The surface covered by the binder is an acidic patch of short helical stretches and loops on a carrier domain-containing protein from Pseudomonadota. Glutamate and aspartate side chains lie there among hydrophobic residues and exposed backbone groups.

Target sequence: MEPSVHAVQTLDSETLNRWILVYLATIIGEPTDSLDASDLLSEYDLDSIDAVTMAIELQNTFKLRVHPETFMRRTESVYDVVARLV

The binder is a nanobody (VHH) with this starting sequence: DVQLVESGGGLVQPGGSLRLSCAASGRTSSIFTMGWFRQAPGKAREFVVAIKRNGNTADAVSLEGRFTISRDNAKNTVYLQINSLRPEDTAVYYCASVSIKRRTIPTSPEEYAYWGQGTLVTVSS

Computed backbone of the complex, before any changes:
């Protein structure tokens, strides 16, 4: 009999959207609530170091596989990225 | 995309004050940094002052704090208060906005994607 040693944690789009918006808000120095997940990533001043760092932090935080180039896709929004991860 | 319309320019006496307005329309939810530039006859366009959506500002040090920017986010409008006007302040004043969301306030005209048509301020006795 295996003990039930894990808490079921449903990773959902809302949690990922919020995490990413908080990260972006920190980079640009604006309140998170002023950001819109439908805006394209190309609207943010993300350099390659920021984008790779963000992907690593997302991967470590949620124990997901996150490609280093995830946040470099200029034609995607936060919603688009999250849709691929869930 | 974004349209900017300035108003409030005119003729003023030295030592006077003037308030300029710039109303943004179109895709305004993505506008984070707005500012003012000016161009005197025969001179390059120069940075005056700008404001982020969070209220943080940067101004040209050479203008000695005589230029104050404020912002009404609900109206998508910025205001430029010009005090202690001098003849060398005579210029066309342009409203501008940045297309990229960033931490810093850029001071180079090349960083601003959207521009108004300008409003003339003339300071003469």
């Amino acid at each position: 009999m295996e003990p039930s040693v894990h808490a079921v944690q449903t990773l959902d789009s809302e949690t990922l959207n919020r995490w990413i918006l908080v990260y972006l808000a920190t980079i640009i120095g604006e309140p998170t609530d002023s950001l819109d997940a439908s805006d394209l990533l190309s609207e943010y001043d993300l350099d390659s170091i920021d984008a790779v760092t963000m992907a690593i932090e997302l991967q470590n935080t949620f124990k997901l596989r996150v490609h280093p180039e995830t946040f470099m896709r200029r034609t995607e929004s936060v919603y688009d990225v999250v849709a691929r991860l869930v | 995309d974004v349209q900017l319309v300035e108003s409030g320019g005119g003729l003023v006496q030295p030592g006077g004050s003037l308030r300029l307005s710039c109303a943004a329309s179109g895709r305004t939810s993505s506008i984070f940094t707005m500012g003012w530039f000016r161009q005197a006859p025969g001179k390059a366009r120069e940075f005056v002052v700008a404001i982020k959506r969070n209220g943080n500002t940067a101004d040209a040090v050479s203008l000695e704090g005589r230029f104050t920017i404020s912002r009404d986010n609900a109206k998508n409008t910025v205001y430029l208060q010009i005090n202690s006007l001098r003849p060398e302040d005579t210029a066309v004043y342009y409203c501008a906005s940045v297309s990229i969301k960033r931490r810093t306030i850029p001071t180079s005209p090349e960083e601003y994607a959207y521009w108004g048509q300008g409003t003339l301020v003339t300071v003469s006795s």

All structures and binding outcomes described here are computed, and none has been measured. Residues are numbered sequentially along each chain, without an antibody numbering scheme.

In the starting design, Arg27 of CDR1 forms salt bridges with target Asp39 and Glu43, while Phe32 rests against target Glu30, Ser34 and Leu35. Lys52 and Asn54 of CDR2 engage the target from Ile28 to Glu30. In CDR3, Ile100 through Arg103 span target Thr26 to Ile28 and Glu43 to Asp45. Each step makes one or more replacements in the working design, meaning the best binder so far, and is judged against it.

## Step 1: Phe32Arg

Phe32Arg is predicted to impair binding severely and is discarded. The phenyl ring lies against target Glu30, Ser34 and Leu35, whereas the arginine variant cannot be placed reliably. Although the patch is acidic, a flexible cation is probably a poor substitute for a flat, nonpolar surface here.

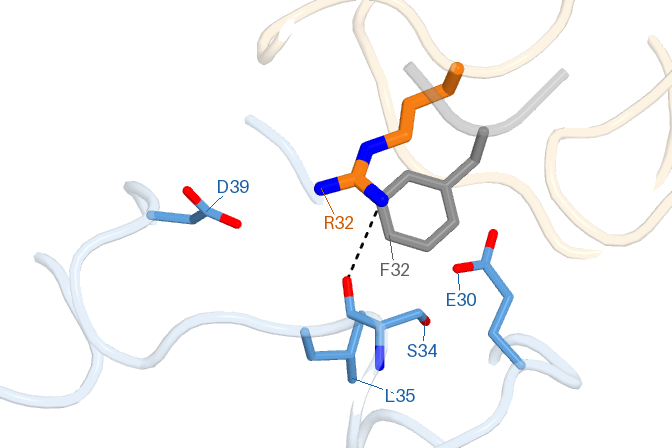
Phe32Arg is shown with the old side chain in gray, the new one in orange, and target Glu30, Ser34, Leu35 and Asp39 in blue. Here and below, any dashes link polar atoms that lie close in one sampled model; the discussion ignores those that don't recur across predictions.

## Step 2: Arg27Leu

The Arg27Leu variant underperforms in silico by a wide margin. Leucine cannot reproduce the salt bridges to target Asp39 and Glu43, and no dependable complex emerges. The lost charge may matter in this background, and the working design keeps its arginine.

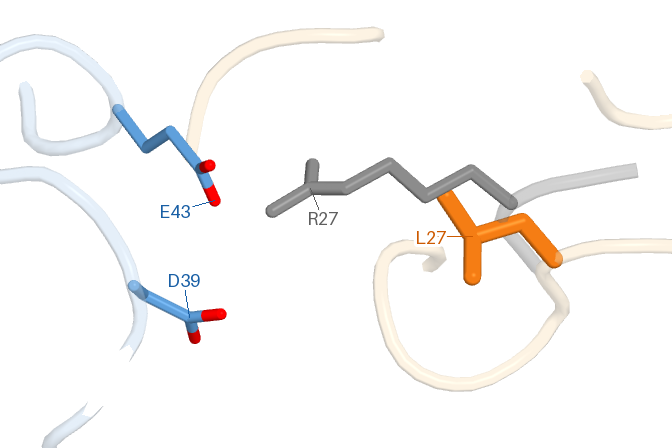
Arg27Leu appears beside target Asp39 and Glu43.

## Step 3: Phe32Tyr, Ile100Arg and Glu110Asp

Together, Phe32Tyr, Ile100Arg and Glu110Asp are computed to be highly unfavorable and are dropped. Tyrosine adds a hydroxyl to the ring beside target Leu35, and arginine replaces a compact side chain lying along target Glu43, Tyr44 and Asp45. Binder Glu110 has no persistent contact to lose. The variant's position on the target is uncertain, and no single replacement can be blamed.

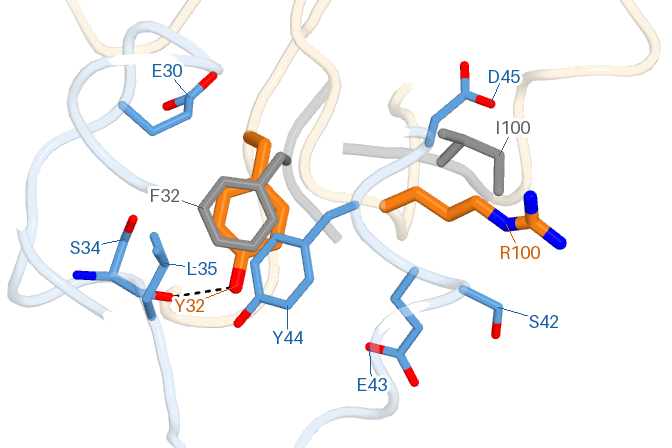
Ile100Arg and Phe32Tyr are drawn with target Glu30, Ser34, Leu35 and Ser42 to Asp45.

## Step 4: Phe32Thr, Lys101Phe and Arg103Ile

With Phe32Thr, Lys101Phe and Arg103Ile, the nanobody is predicted to bind far more weakly, so none is kept. The set removes the CDR1 ring, the charge that pairs with target Asp39 and Glu43, and an arginine that hydrogen-bonds to the backbone of target Thr26 and Ile27. Any of these losses could explain why no well-defined complex results.

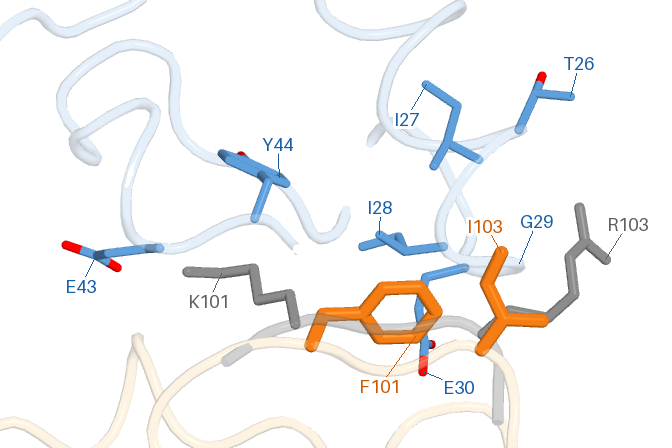
Lys101Phe and Arg103Ile, with the variant overlaid on the earlier design's pose, are shown near target Thr26 to Glu30, Glu43 and Tyr44.

## Step 5: Ser30Leu

Ser30Leu in CDR1 is predicted to be strongly deleterious and is set aside. The serine only grazes target Glu43, yet the leucine variant has no reliable binding orientation. So slight a contact does not account for so large an effect.

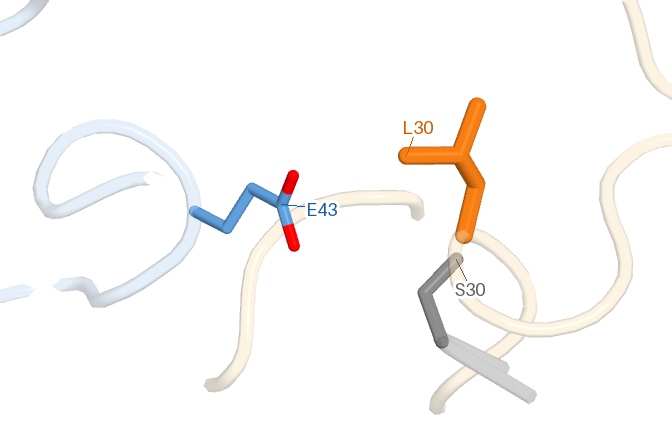
Ser30Leu is seen next to target Glu43.

## Step 6: Phe32Trp, Asn54Asp and Arg103Asn

The combination of Phe32Trp, Asn54Asp and Arg103Asn greatly underperforms in silico and is not adopted. Its interface is too uncertain to interpret, but each replacement has a plausible cost. Tryptophan needs more room beside target Leu35, aspartate brings negative charge toward target Glu30, and asparagine may be too short to reach the backbone of target Thr26 and Ile27.

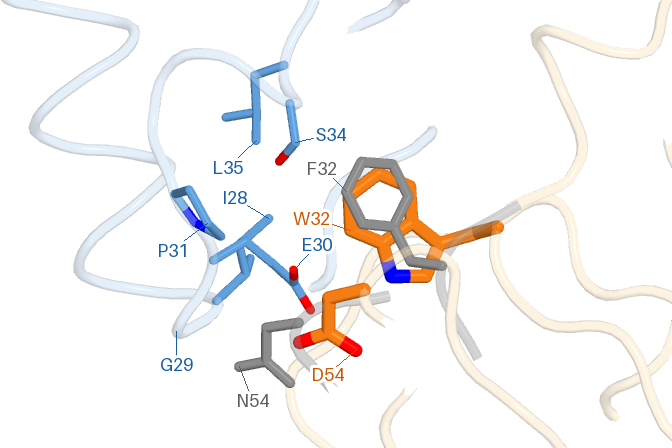
Phe32Trp and Asn54Asp are shown with target Ile28 to Pro31, Ser34 and Leu35.

## Step 7: Asn54Gln

Much weaker binding is predicted for Asn54Gln, and asparagine stays. It hydrogen-bonds to the backbone of target Gly29, and both touches target Glu30 and bonds to it through its own backbone. Glutamine carries the same amide one methylene farther out, yet gives no trustworthy complex, suggesting that reach matters at this loop.

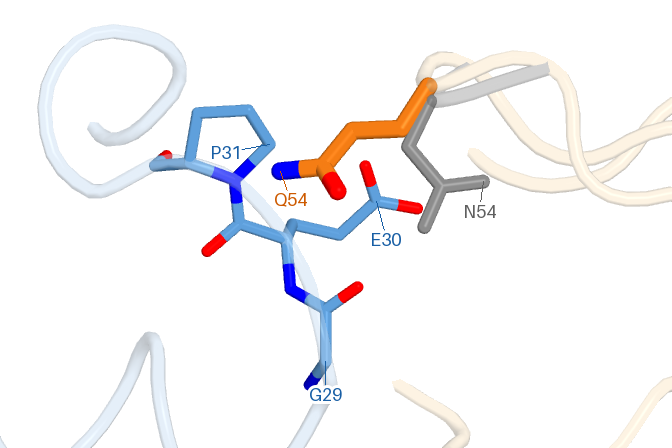
Asn54Gln is superimposed on the earlier design's pose, alongside target Gly29, Glu30 and Pro31.

## Step 8: Ser30Ile

Ser30Ile is computed to be very unfavorable and is rejected. As with leucine, a marginal contact with target Glu43 gives way to an uncertain placement of the whole binder. The two results suggest that this position needs a small or polar residue, perhaps to preserve the shape of CDR1.

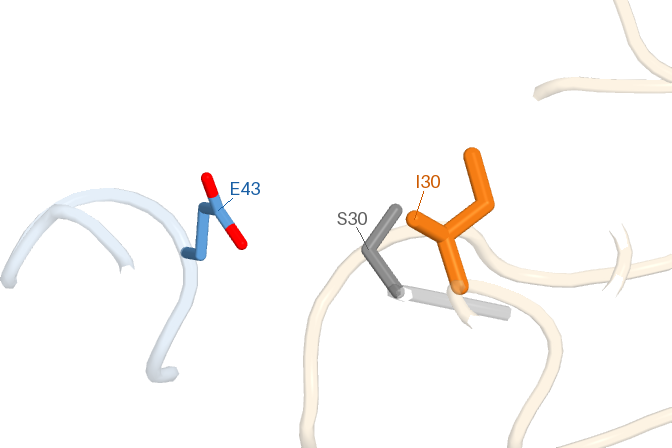
Ser30Ile is drawn with target Glu43.

## Step 9: Lys101Val

Lys101Val is predicted to impair binding greatly, leaving the working design unchanged. The lysine lies against target Ile28 and Tyr44, pairs with Asp39 and Glu43, and makes main-chain hydrogen bonds with Glu43 and Asp45. Valine offers neither the long aliphatic stem nor the charged tip, which probably explains why the variant finds no settled position.

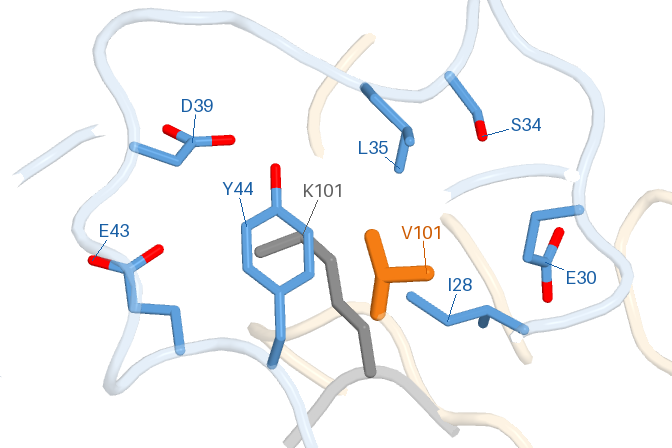
Lys101Val is shown among target residues including Ile28, Leu35, Asp39, Glu43 and Tyr44.

## Step 10: Lys52His

In silico, Lys52His underperforms heavily and is dropped. Lysine hydrogen-bonds to the backbone of target Ile28 and runs along Glu30, forming a salt bridge with it. Histidine is shorter and mostly uncharged at neutral pH, so it is unlikely to do the same, although its contacts cannot be assigned with confidence.

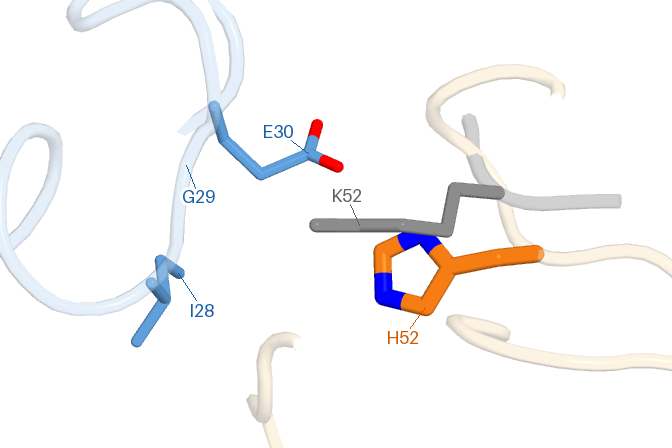
Lys52His appears with target Ile28, Gly29 and Glu30.

## Step 11: Arg53Leu

Arg53Leu is predicted to improve binding and enters the working design. The arginine only brushes target Glu30 and Ser34, whereas the leucine's backbone hydrogen-bonds to Glu30. In this model, that glutamate also loses its salt bridge with binder Lys52 and its packing against binder Asn54. Since the new bond comes from the main chain, leucine may help indirectly by letting CDR2 settle differently.

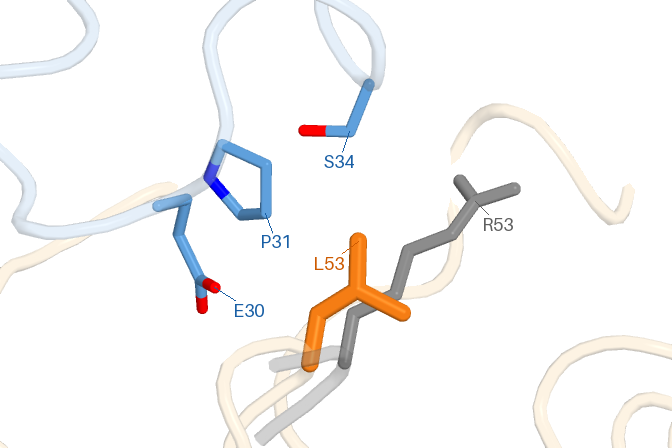
Arg53Leu is shown beside target Glu30, Pro31 and Ser34.

## Step 12: Arg27Ser

The Arg27Ser variant is predicted to bind more weakly and is not retained. In the working design, binder Arg27 now only skims target Asp39 and Glu43. Serine makes no lasting contact, although binder Leu53 gains one with target Pro31. Reduced attraction to the acidic surface is a possible cause.

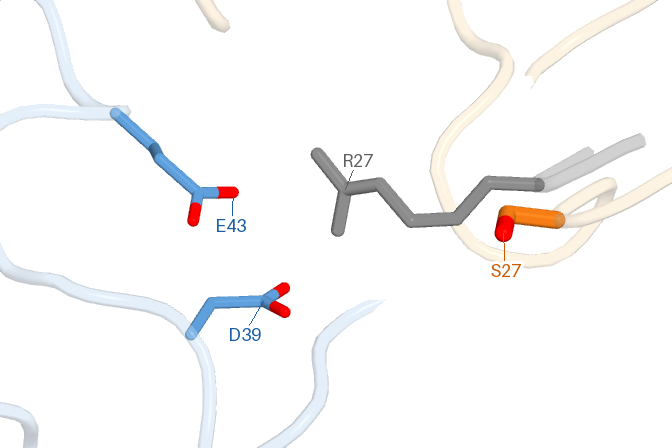
Arg27Ser is drawn near target Asp39 and Glu43.

## Step 13: Lys101Arg, Arg102Trp and Arg103Met

Lys101Arg, Arg102Trp and Arg103Met are jointly predicted to be highly deleterious and are discarded. Arg101 keeps the lysine's partners and adds a salt bridge to target Glu30 and hydrogen bonds to Ser34. Trp102 still lies against target Asp45. Met103 gives up the bonds to the backbone of target Thr26 and Ile27, but touches Ile27 and Ile28 and bonds through its backbone to Asp45.

Meanwhile, binder Phe32 loses target Ser34 and Leu35, and binder Lys52 loses a bond to the backbone of target Gly29. The new contacts may come at the expense of more valuable ones, though the three replacements cannot be separated.

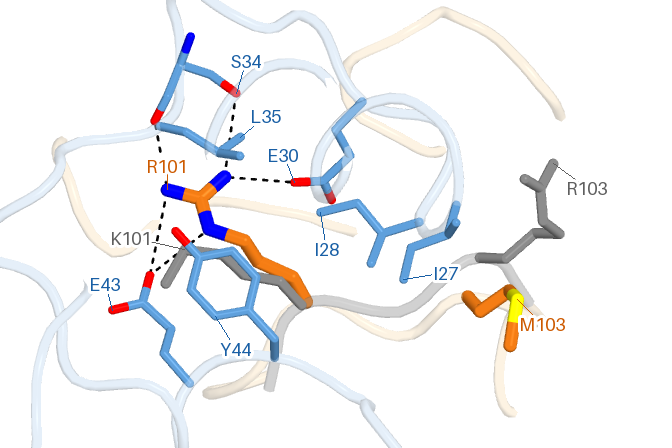
Lys101Arg and Arg103Met are shown with target Ile27, Ile28, Glu30, Ser34, Leu35, Glu43 and Tyr44.

## Step 14: Leu53Trp

Leu53Trp is computed to be strongly unfavorable, so leucine remains. Its backbone bond to target Glu30 is in principle open to tryptophan too, but the variant has no convincing placement. The indole may be too bulky for this part of the interface.

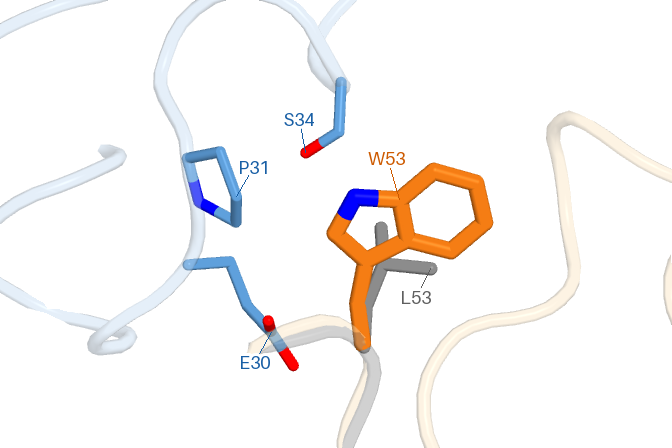
Leu53Trp is overlaid on the earlier design's pose, with target Glu30, Pro31 and Ser34.

## Step 15: Arg27Phe, Ile31Val and Arg102Ser

The variant carrying Arg27Phe, Ile31Val and Arg102Ser outperforms the working design in silico and takes its place. Neither Phe27 nor Val31 touches the target consistently. Ser102 preserves the arginine's packing against target Asp45 and adds a hydrogen bond to it, while binder Ser30 comes to rest against target Ser34. A short hydroxyl donor suits a nearby carboxylate, but the gain belongs to the set as a whole. Positive charge at binder position 27 appears dispensable in this combination.

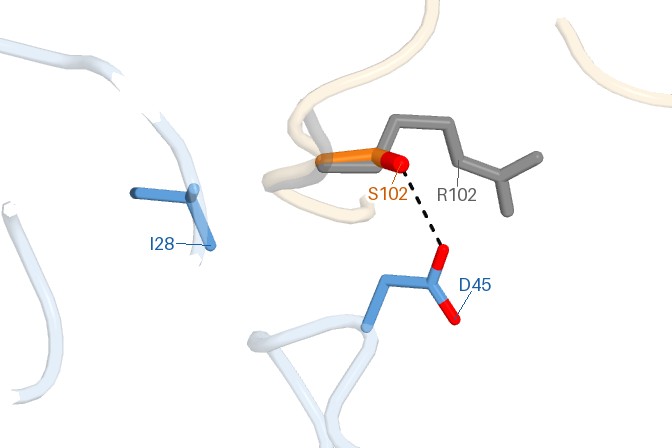
Arg102Ser is seen with target Ile28 and Asp45.

## Step 16: Arg103Lys

Arg103Lys is predicted to impair binding and is not carried forward. Arginine hydrogen-bonds to the backbone of target Thr26, Ile27 and Ile28 and leans on Ile28. Lysine instead contacts target Ile27 and Asp45 and forms salt bridges with Asp47 and Asp50. Binder Ser102 loses its hold on target Asp45, and binder Ser30 leaves target Ser34. The new ion pairs apparently do not repay these losses.

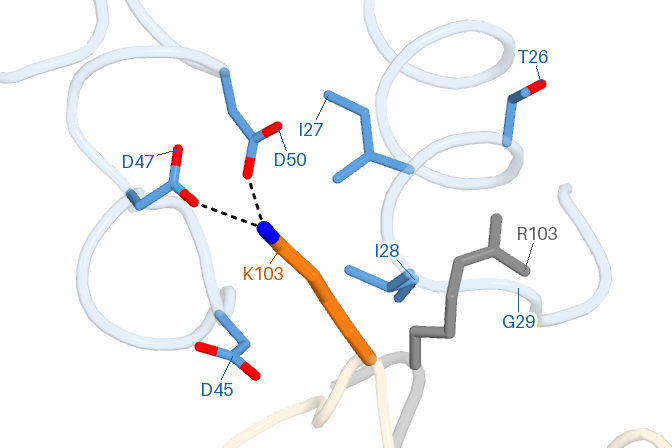
Arg103Lys is shown with target Thr26 to Gly29, Asp45, Asp47 and Asp50.

## Step 17: Thr33Ile

A large loss of binding is predicted for Thr33Ile, and threonine is kept. Its faint contact with target Glu30 disappears. Binder Phe32 and Asn54 gain contacts with target Ile28 and Glu30, respectively, while binder Ser30 and Lys101 lose theirs with target Ser34 and Leu35. The larger side chain may shift the loops, though these changes do not clearly explain the size of the effect.

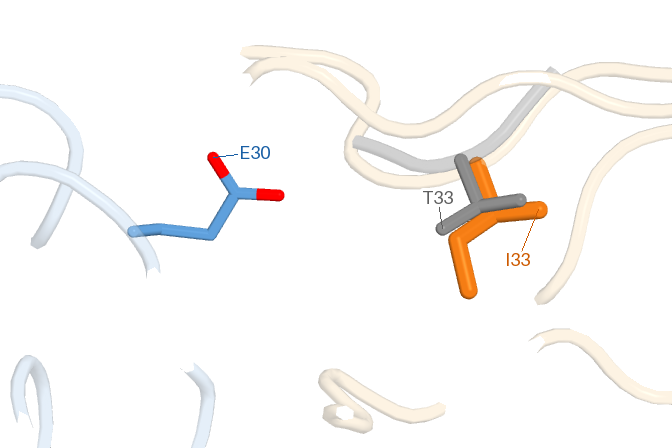
Thr33Ile appears beside target Glu30.

## Step 18: Thr33Pro, Lys52Arg and Leu53Phe

Thr33Pro, Lys52Arg and Leu53Phe together underperform severely in silico and are rejected. In the working design, Lys52 bonds to the backbone of target Ile28 and again pairs with Glu30, while Leu53 bonds to target Glu30 and rests on Pro31. The variant's contacts cannot be established. Proline may distort CDR1, and the larger side chains may crowd CDR2, but their separate effects are unknown.

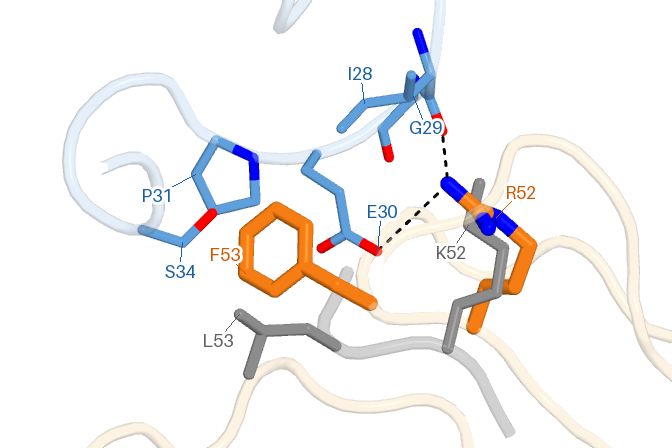
Lys52Arg and Leu53Phe are drawn with target Ile28 to Pro31 and Ser34.

## The resulting design and the target's preferences

The best design overall comes from step 15 and carries Arg27Phe, Ile31Val, Arg53Leu and Arg102Ser. It far outperforms the starting design in silico, and its interface is predicted with confidence.

Final sequence: DVQLVESGGGLVQPGGSLRLSCAASGFTSSVFTMGWFRQAPGKAREFVVAIKLNGNTADAVSLEGRFTISRDNAKNTVYLQINSLRPEDTAVYYCASVSIKSRTIPTSPEEYAYWGQGTLVTVSS

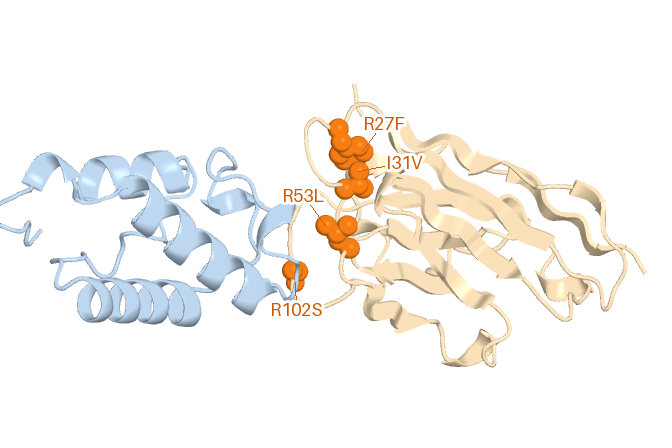
The whole final complex is shown with the target in pale blue, the binder in pale orange, and side chains that differ from the start as orange spheres.

The predictions favor a binder that combines well-placed positive charges with nonpolar packing and hydrogen bonds to the target's backbone. In CDR3, lysine suits position 101, where it lies against target Ile28, Leu35 and Tyr44 and reaches Asp39 and Glu43. Arginine is preferred to lysine at 103, facing the backbone of target Thr26 to Ile28. Ile100 and Ser102 cover target Asp45, although neither position is tested alone.

In CDR2, the favored residues are Lys52, a medium-sized nonpolar Leu53 and the short amide of Asn54, which together follow the target from Ile28 to Pro31. CDR1 does best with phenylalanine at 32, against target Glu30, Ser34 and Leu35, and with small polar residues at 30 and 33. The preference at binder position 27 seems to depend on context.

The predictions disfavor larger hydrophobic residues at binder positions 30 and 33, arginine at 32, tryptophan at 53, a longer amide at 54, and loss of the lysine at 52 or 101. Even on this acidic surface, additional salt bridges bring no predicted advantage when existing packing and backbone hydrogen bonds are lost along the way.